Scientist: The target is a bacterial ATPase P, possibly just one domain of it: MICIDIPGREELRIDRLALDFNGTIAADGVLAEGVAERIALLSDLVDVIVLTADTYGSASAACEGLPLRLLTFPSDSAGLSKEEIVRSLGGGVCCVGNGYNDIGMFDLAALRIAVLGEEGTCAALLGHADVLVPGPCEALDLLLRPSRLRATLRA
The starting design is an 86-residue minibinder: QRRLSASEIVAEISEVRERVLRRNGKPEDAIRIVAVEETPEPLRIALFILDKNGEKVFEEAEFDIEEDFDEALSSLEEILDRLLKQ

Predicted complex (target, then binder):
């Protein structure tokens, strides 16, 4: 669990990290450089869950050997599947995403991080996010370096 | 004897779901496949069975899919048929 004391709001308690795969931590089925190392560090602190439709068939290969849970959902129900997964996880969930179909799971999350992804970022998602970052490594670094998150969110 | 990918497993279960829903005259959201988790064994599948009010009546099933996937699919079909006919 990661606990983050932020002046002006209740303490954040993060038990789980839900990561959208395509467009967020990966582009064209390949993990962004530096993501695997950060997942390994975070897995000692939180449960790391990667969410994918696996439409390219490469998410399993890209995540092989990493200390994470890979959850594959039907591609025609992505938004509802992500929402139901986050609802079922329990505890404080940090969600990281870039797309329109991430809005539902963001609305259930304790912390909501939008990524400016290589494949684009849904503008409507930004109204549902707590923080916007330029890339996936920066998203994960908010949890590994909680002073950055505190500085960004404090009153 | 090729190992199925998670997306192939999801597709097969989706076909079972569609067949059961059609046979029982139920709407598409009566059963919703949430996800397949890739584990060494057993494979975990999260299923939600909705009643007439849209409430969950079944949440999760685990299947051993290594050598007996067709039998696992048949077992799933029987479970879903039984739940929907109540």
């Amino acid at each position: 669990m990661i606990c983050i004391d932020i002046p002006g709001r209740e303490e954040l308690r993060i038990d789980r990290l839900a990561l959208d795969f395509n467009g967020t931590i990966a582009a064209d089925g390949v993990l962004a450089e530096g993501v695997a190392e950060r997942i390994a560090l975070l897995s000692d602190l939180v449960d790391v869950i990667v969410l994918t439709a696996d439409t390219y068939g490469s998410a399993s290969a890209a995540c092989e050997g990493l200390p994470l849970r890979l959850l594959t959902f039907p591609s025609d129900s992505a938004g509802l599947s992500k929402e139901e997964i986050v609802r079922s996880l329990g505890g404080g969930v940090c969600c990281v995403g870039n797309g329109y179909n991430d809005i539902g799971m963001f609305d259930l999350a304790a912390l909501r991080i939008a990524v400016l992804g290589e494949e684009g970022t849904c503008a409507a998602l930004l109204g549902h996010a707590d923080v916007l970052v330029p890339g996936p490594c920066e998203a994960l670094d908010l949890l590994l370096r909680p002073s950055r998150l505190r500085a960004t969110l404090r009153a | 004897q090729r190992r199925l990918s998670a997306s192939e497993i999801v597709a097969e279960i989706s076909e079972v779901r569609e067949r059961v829903l059609r046979r029982n005259g139920k709407p598409e959201d009566a059963i919703r496949i949430v996800a397949v988790e890739e584990t060494p064994e057993p494979l975990r599948i999260a299923l939600f069975i909705l009643d007439k009010n849209g409430e969950k009546v079944f949440e999760e099933a685990e299947f051993d899919i290594e050598e007996d996937f067709d039998e696992a699919l048949s077992s799933l079909e029987e479970i879903l048929d039984r739940l929907l006919k109540q």
Where do they meet?

Colleague: The binder's first strand runs alongside the target strand from R69 to F73, and its sheet reaches the target helix carrying S81, E84 and I85. The binder's first helix rests by target T72 and P74. The structures are computer predictions, and every effect comes from comparing modelled interfaces, not from measurement.

Scientist: What about E38→R + K56→R? Binder E38 hydrogen-bonds to target S60 and pairs its backbone with L70. Binder K56 forms a salt bridge with target E84, close to the like-charged R87.

Colleague: That mutant is predicted to bind better and becomes the baseline. Yet R38 makes no lasting contact, and R56 only grazes target E84. The contacts don't explain the gain, and neither swap can be credited alone.

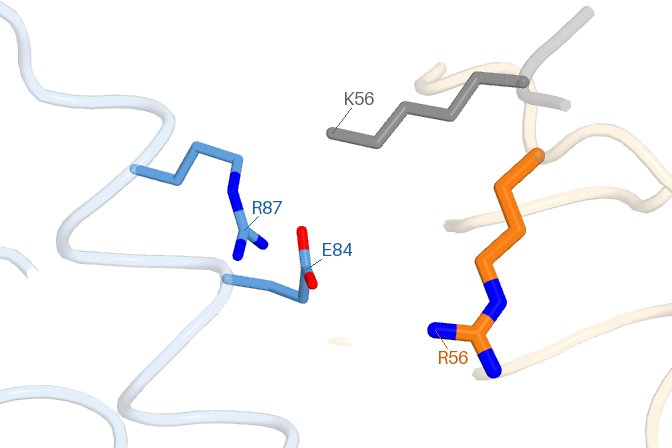
K56→R near target E84 and R87, with the old side chain gray, the new one orange and target residues blue. Throughout, dashed lines are the polar contacts of just the one model drawn; the text follows the consensus of the predictions, so the two can differ.

Scientist: And E37→D + F48→L? Binder E37 lies against target R69 and L71, forming a salt bridge with R69, while F48 rests on target E84.

Colleague: The pair is predicted to diminish binding sharply, leaving no reliable placement on the target, so the baseline stays. Aspartate keeps the charge but is a carbon shorter and may not reach R69. The leucine could also be responsible.

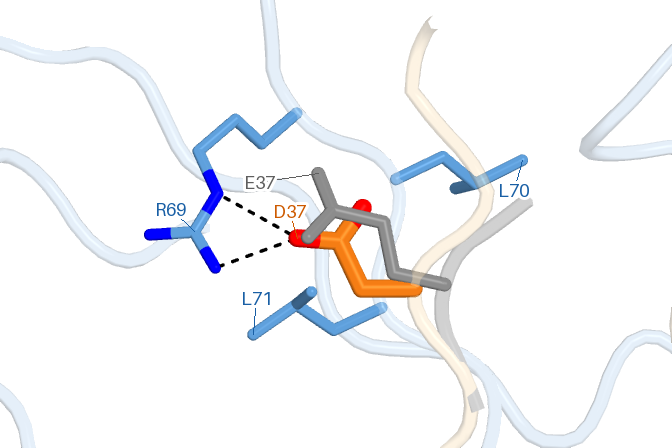
E37→D beside target R69, L70 and L71.

Scientist: How does V10→K + I33→T fare? Both original residues touch target P74, one from the binder's first helix and one from its first strand.

Colleague: It is expected to be a much weaker binder, with no dependable pose, and is dropped. Proline's ring is nonpolar, so a charged lysine and a smaller, polar threonine probably make a poorer cradle for it.

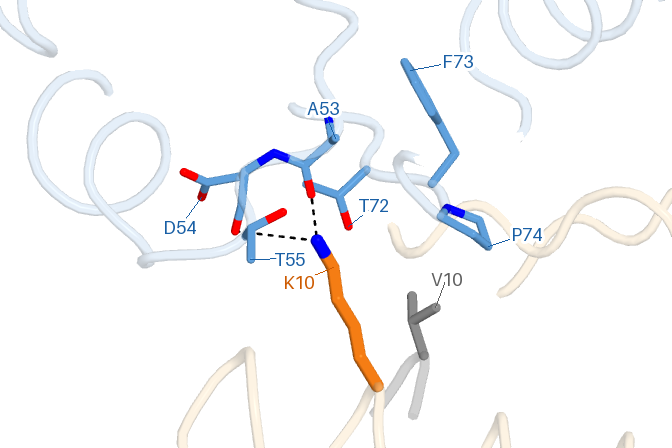
V10→K near target A53, D54, T55, T72, F73 and P74.

Scientist: What happens with F58→Y? F58 sits on the binder's third strand, without a regular target contact.

Colleague: Predicted binding is essentially unchanged, and the baseline keeps phenylalanine. The tyrosine leans on target S88, but that contact brings no evident benefit.

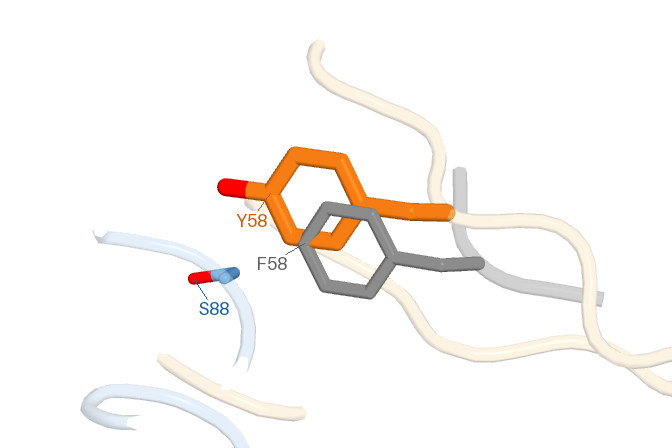
F58→Y beside target S88.

Scientist: Take A35→S + V36→L + E37→Y + F48→W. Binder A35 touches target I85, and V36 pairs its backbone with target T72. E37 has its salt bridge to target R69, and F48 lies on target E84.

Colleague: The calculation strongly disfavors it and finds no convincing arrangement, so it is set aside. Tyrosine cannot keep the salt bridge, serine puts a hydroxyl by the greasy I85, and tryptophan adds bulk. Any of those might contribute, as might the leucine.

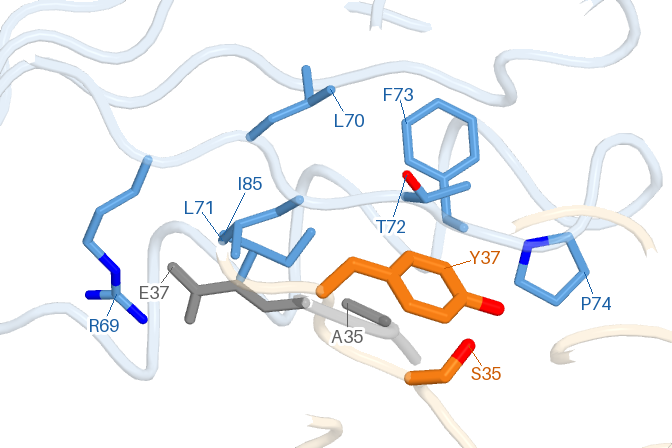
E37→Y and A35→S, laid onto the earlier design's pose, with target R69, L71, T72 and I85 among the residues drawn.

Scientist: What about R56→Y alone? That third-strand arginine only brushes target E84.

Colleague: It is predicted to bind worse, and its position on the target becomes uncertain. Arginine stays. A positive charge near E84 may help even without close contact.

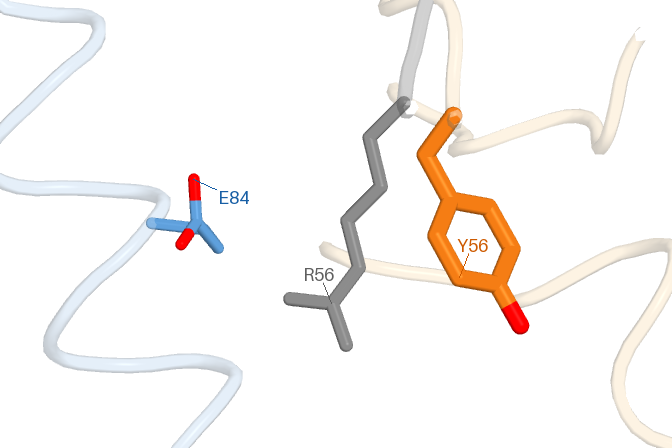
R56→Y near target E84.

Scientist: And R3→P? R3 is in a loop near the binder's N-terminus and has no persistent target contact.

Colleague: The calculation is indifferent, so the baseline stands. Proline doesn't engage the target either, which suggests this position has little bearing on the interface.

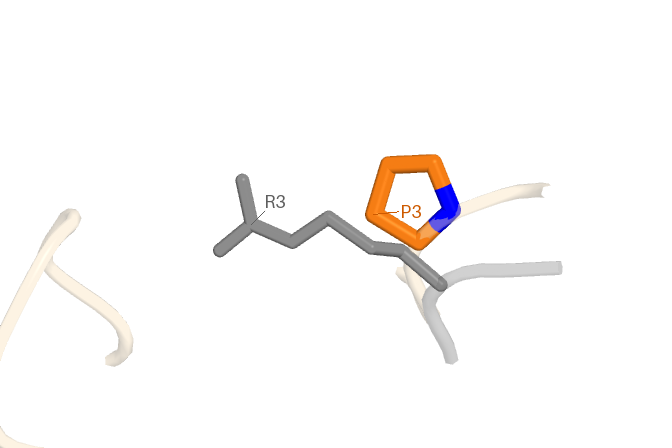
R3→P, with no target residue close enough to draw.

Scientist: How about V36→I + F48→M? Binder V36 makes backbone hydrogen bonds with target T72, and F48, on the second strand, touches target E84.

Colleague: Binding is predicted to diminish greatly, with no trustworthy pose, and neither swap is kept. Both look mild, and isoleucine can make the same backbone bonds, so the cause is unclear. There may be little spare room at 36, or flexible methionine may support the sheet less well.

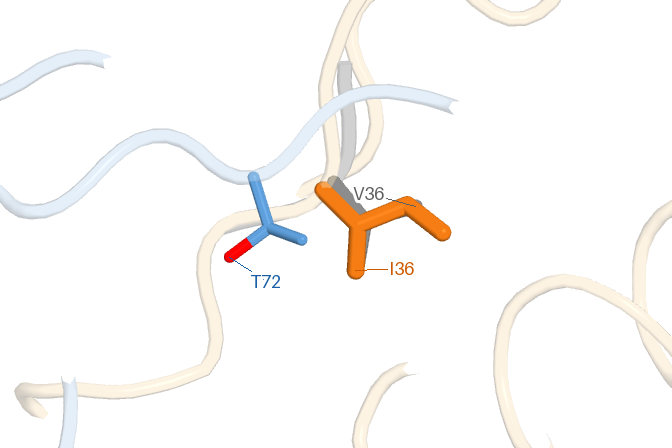
V36→I beside target T72.

Scientist: What does A35→E do? That first-strand alanine sits against target I85.

Colleague: The mutant is expected to be a far weaker binder and has no settled pose. Alanine stays for this baseline, and the effect belongs to a single swap. Glutamate would bring a charge up against I85 and nearby L71, probably giving up water without gaining a partner.

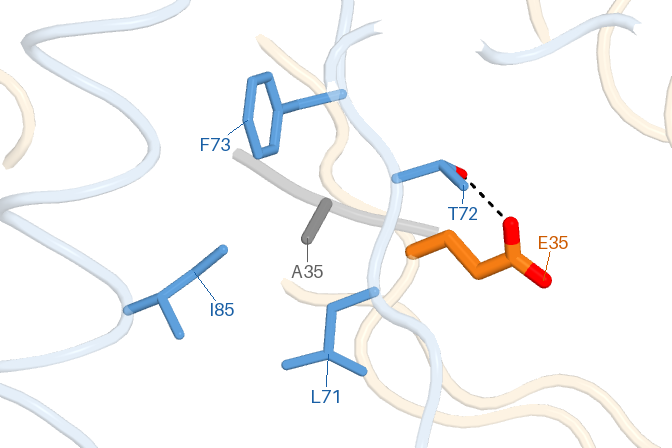
A35→E among target L71, T72, F73 and I85.

Scientist: Consider V34→A + A35→F + F48→I + D51→R. Binder V34 touches target E84 and I85, and its backbone hydrogen-bonds to S81. A35 meets target I85, F48 meets target E84, and D51 has no regular contact.

Colleague: This combination is predicted to boost binding, and all four swaps enter the baseline. F35 nestles against target L71 as well as I85. A34 only skims the target, from T72 to P74 and along the helix, while I48 keeps the E84 contact and R51 has no stable partner. The ring plausibly fills a nonpolar space, perhaps with its smaller neighbors making room, but no mutant isolates its contribution.

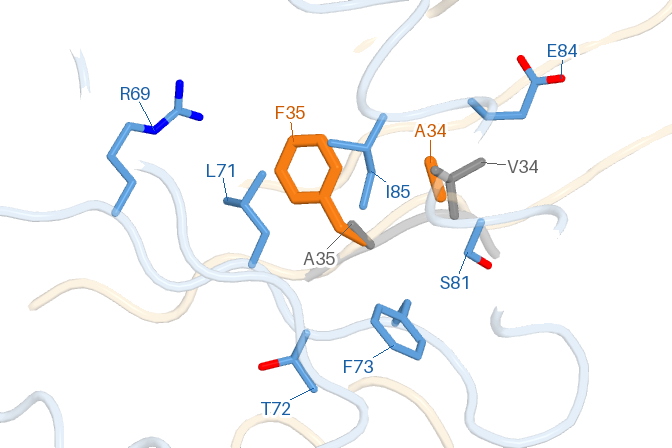
V34→A and A35→F, with target L71, T72, F73, S81, E84 and I85 among the residues drawn.

Scientist: What about R32→V + I48→V? Binder R32, on the first strand, just grazes target L80, and I48 rests on target E84.

Colleague: The calculation disfavors it, so the baseline holds. V32 loses touch with the target, though V48 still meets E84 and binder V10 gains a contact with target F73. Shorter side chains may cover less of the target helix, and losing a positive charge near E84 could matter too.

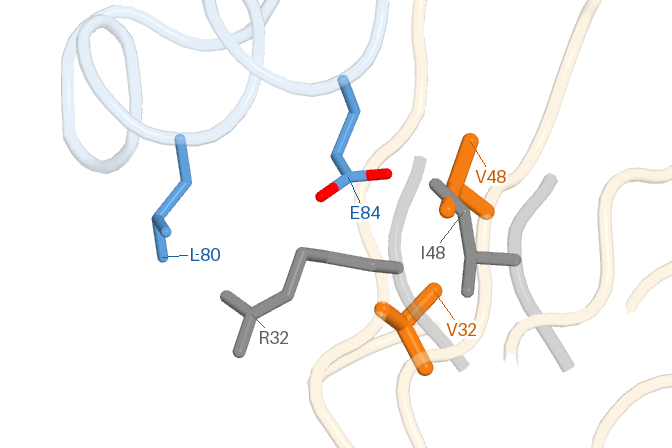
I48→V and R32→V near target L80 and E84.

Scientist: And A6→Q + S7→V + E37→N + I48→H? In this baseline's first helix, A6 touches target T72 and S7 hydrogen-bonds to the backbone of target D54. E37 still pairs with target R69, and I48 touches target E84.

Colleague: It is predicted to bind far worse, without a credible pose, and goes no further. Valine lacks serine's hydroxyl, asparagine lacks glutamate's charge, and glutamine may crowd T72. Their shares, and the histidine's, can't be separated.

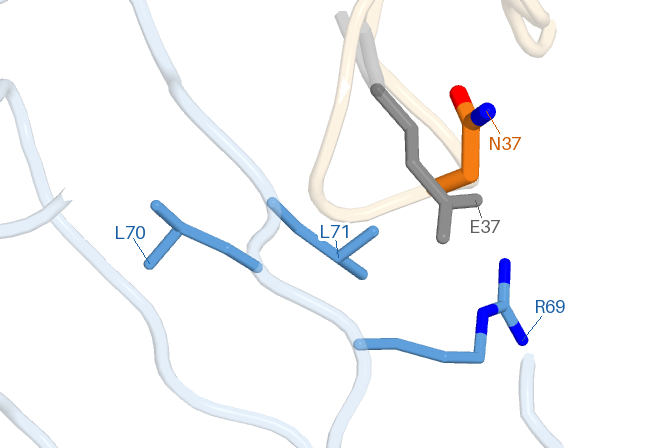
E37→N, laid onto the earlier design's pose, beside target R69, L70 and L71.

Scientist: How does A6→L + V36→A + I48→M + F58→L do? Binder A6 and V36 both meet target T72, and I48 meets target E84. In this baseline F58 rests on target S88.

Colleague: Expect a much weaker binder, one the prediction cannot place reliably. The baseline is retained. Leucine may be too large beside T72, and alanine at 36 is less inclined to form a strand than valine, though the other swaps could matter as much.

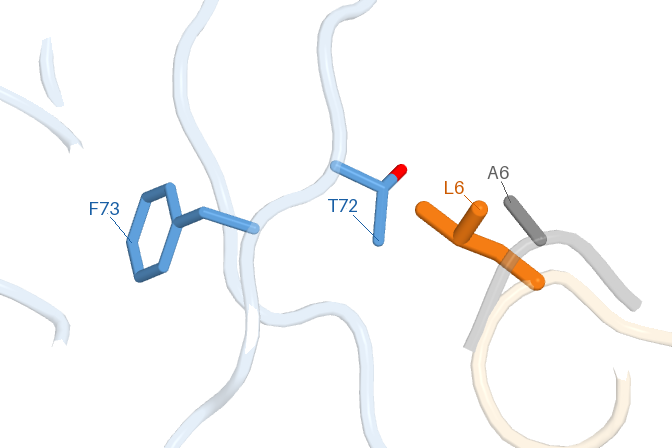
A6→L, laid onto the earlier design's pose, near target T72 and F73.

Scientist: What about R51→Y? That second-strand arginine makes no consistent target contact.

Colleague: It is disfavored by the calculation, so arginine remains. Y51 does hydrogen-bond to target E84, but binder I48 loses its contact with that glutamate while binder I49 gains one. The sheet seems to shift, and the new bond may not make up for that or for the lost charge.

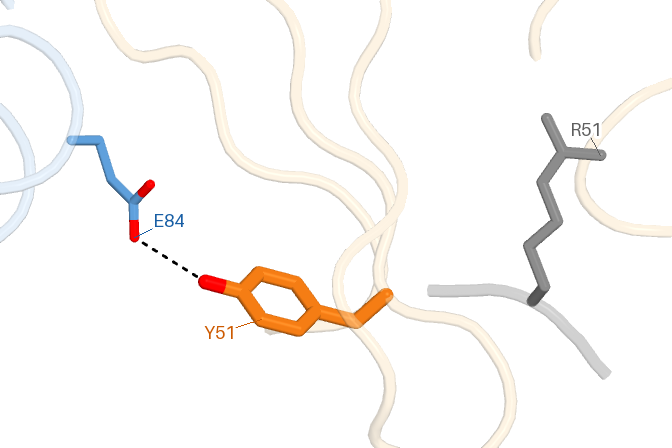
R51→Y beside target E84, with the old binder laid onto the new pose.

Scientist: Take V10→T + V36→L + E37→Y + R56→D. Binder V10 touches target T72 and P74, V36 pairs with the T72 backbone, and E37 bridges to target R69. In this baseline R56 forms a salt bridge with target E84, near R87.

Colleague: A large drop in binding is predicted, with no clear pose, and none of it carries forward. The swaps remove the charge pairing with both R69 and E84, and put an acid near E84 instead. That is a plausible cause, though the changes at 10 and 36 may add to it.

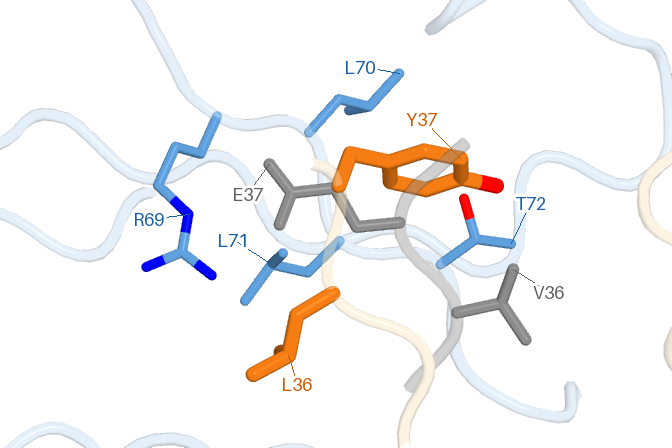
E37→Y and V36→L, laid onto the earlier design's pose, beside target R69, L70, L71 and T72.

Scientist: And I33→P? That first-strand isoleucine lies against target P74.

Colleague: It is expected to be a weaker binder, so isoleucine stays. P33 still touches target P74 and adds S77, binder F35 gains target F73, and binder R44 no longer sits close to the like-charged target R69. Those look helpful, but proline has no backbone NH and fits strands poorly, which may outweigh them.

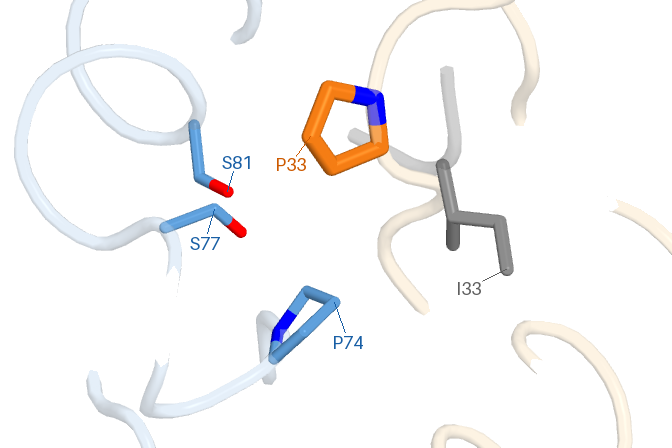
I33→P near target P74, S77 and S81.

Scientist: What about A72→V? The binder's A72 is in its second helix and has no regular contact with the target.

Colleague: That swap is predicted to boost binding and joins the baseline. V72 doesn't engage the target either, so contacts offer no explanation. It might firm up the binder's own fold.

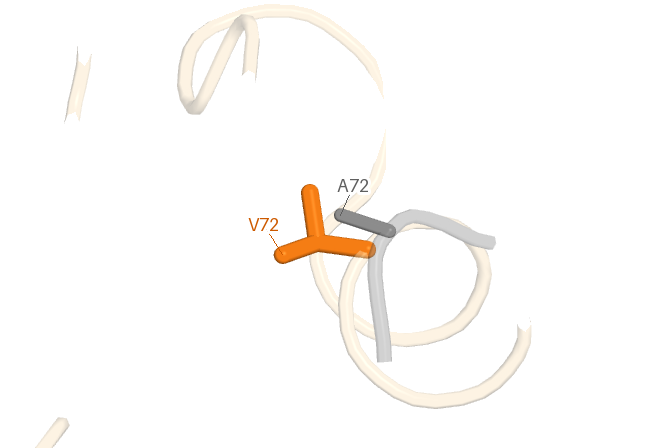
A72→V, with no target residue close enough to draw.

Scientist: Which design comes out best overall?

Colleague: The one with E38→R + K56→R + V34→A + A35→F + F48→I + D51→R + A72→V. It is predicted to bind far better than the start, and its interface is modelled with confidence: QRRLSASEIVAEISEVRERVLRRNGKPEDAIRIAFVERTPEPLRIALIILRKNGERVFEEAEFDIEEDFDEVLSSLEEILDRLLKQ

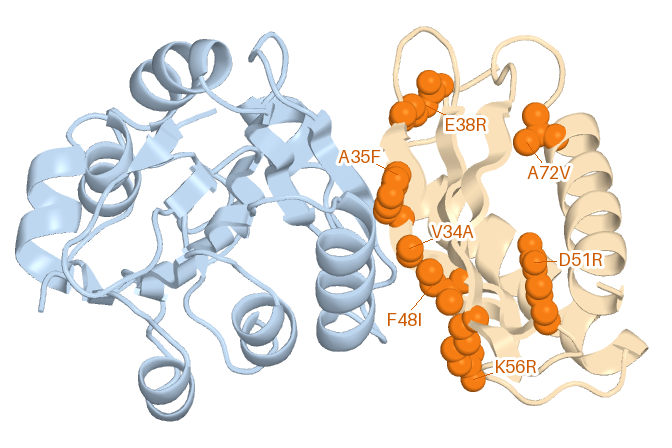
The final complex, with the target pale blue, the binder pale orange and side chains that differ from the start as orange spheres.

Scientist: So what does this target want from a binder?

Colleague: The predictions favor a strand that pairs with the target's, with valine at binder 36 bonding to the T72 backbone and glutamate at 37 reaching target R69. They favor nonpolar side chains on nonpolar patches: phenylalanine at 35 against target L71 and I85, and V10 and I33 around target P74, with I33's backbone also bonding to S81. Small residues suit the binder's first helix, where A6 meets target T72 and S7 bonds to the backbone of target D54.

Along the target helix, binder I48 rests on E84 and F58 on S88. Positive charge seems welcome there: binder R32 forms a salt bridge with target E84 in the final model, and arginine is favored over tyrosine at 51 and 56.

The clearest things to avoid are an acid at 35 and proline at 33. Every mutant altering 36 or 37 is also strongly disfavored, though always with other swaps, so those preferences are less certain. An added contact alone is no guarantee of better predicted binding.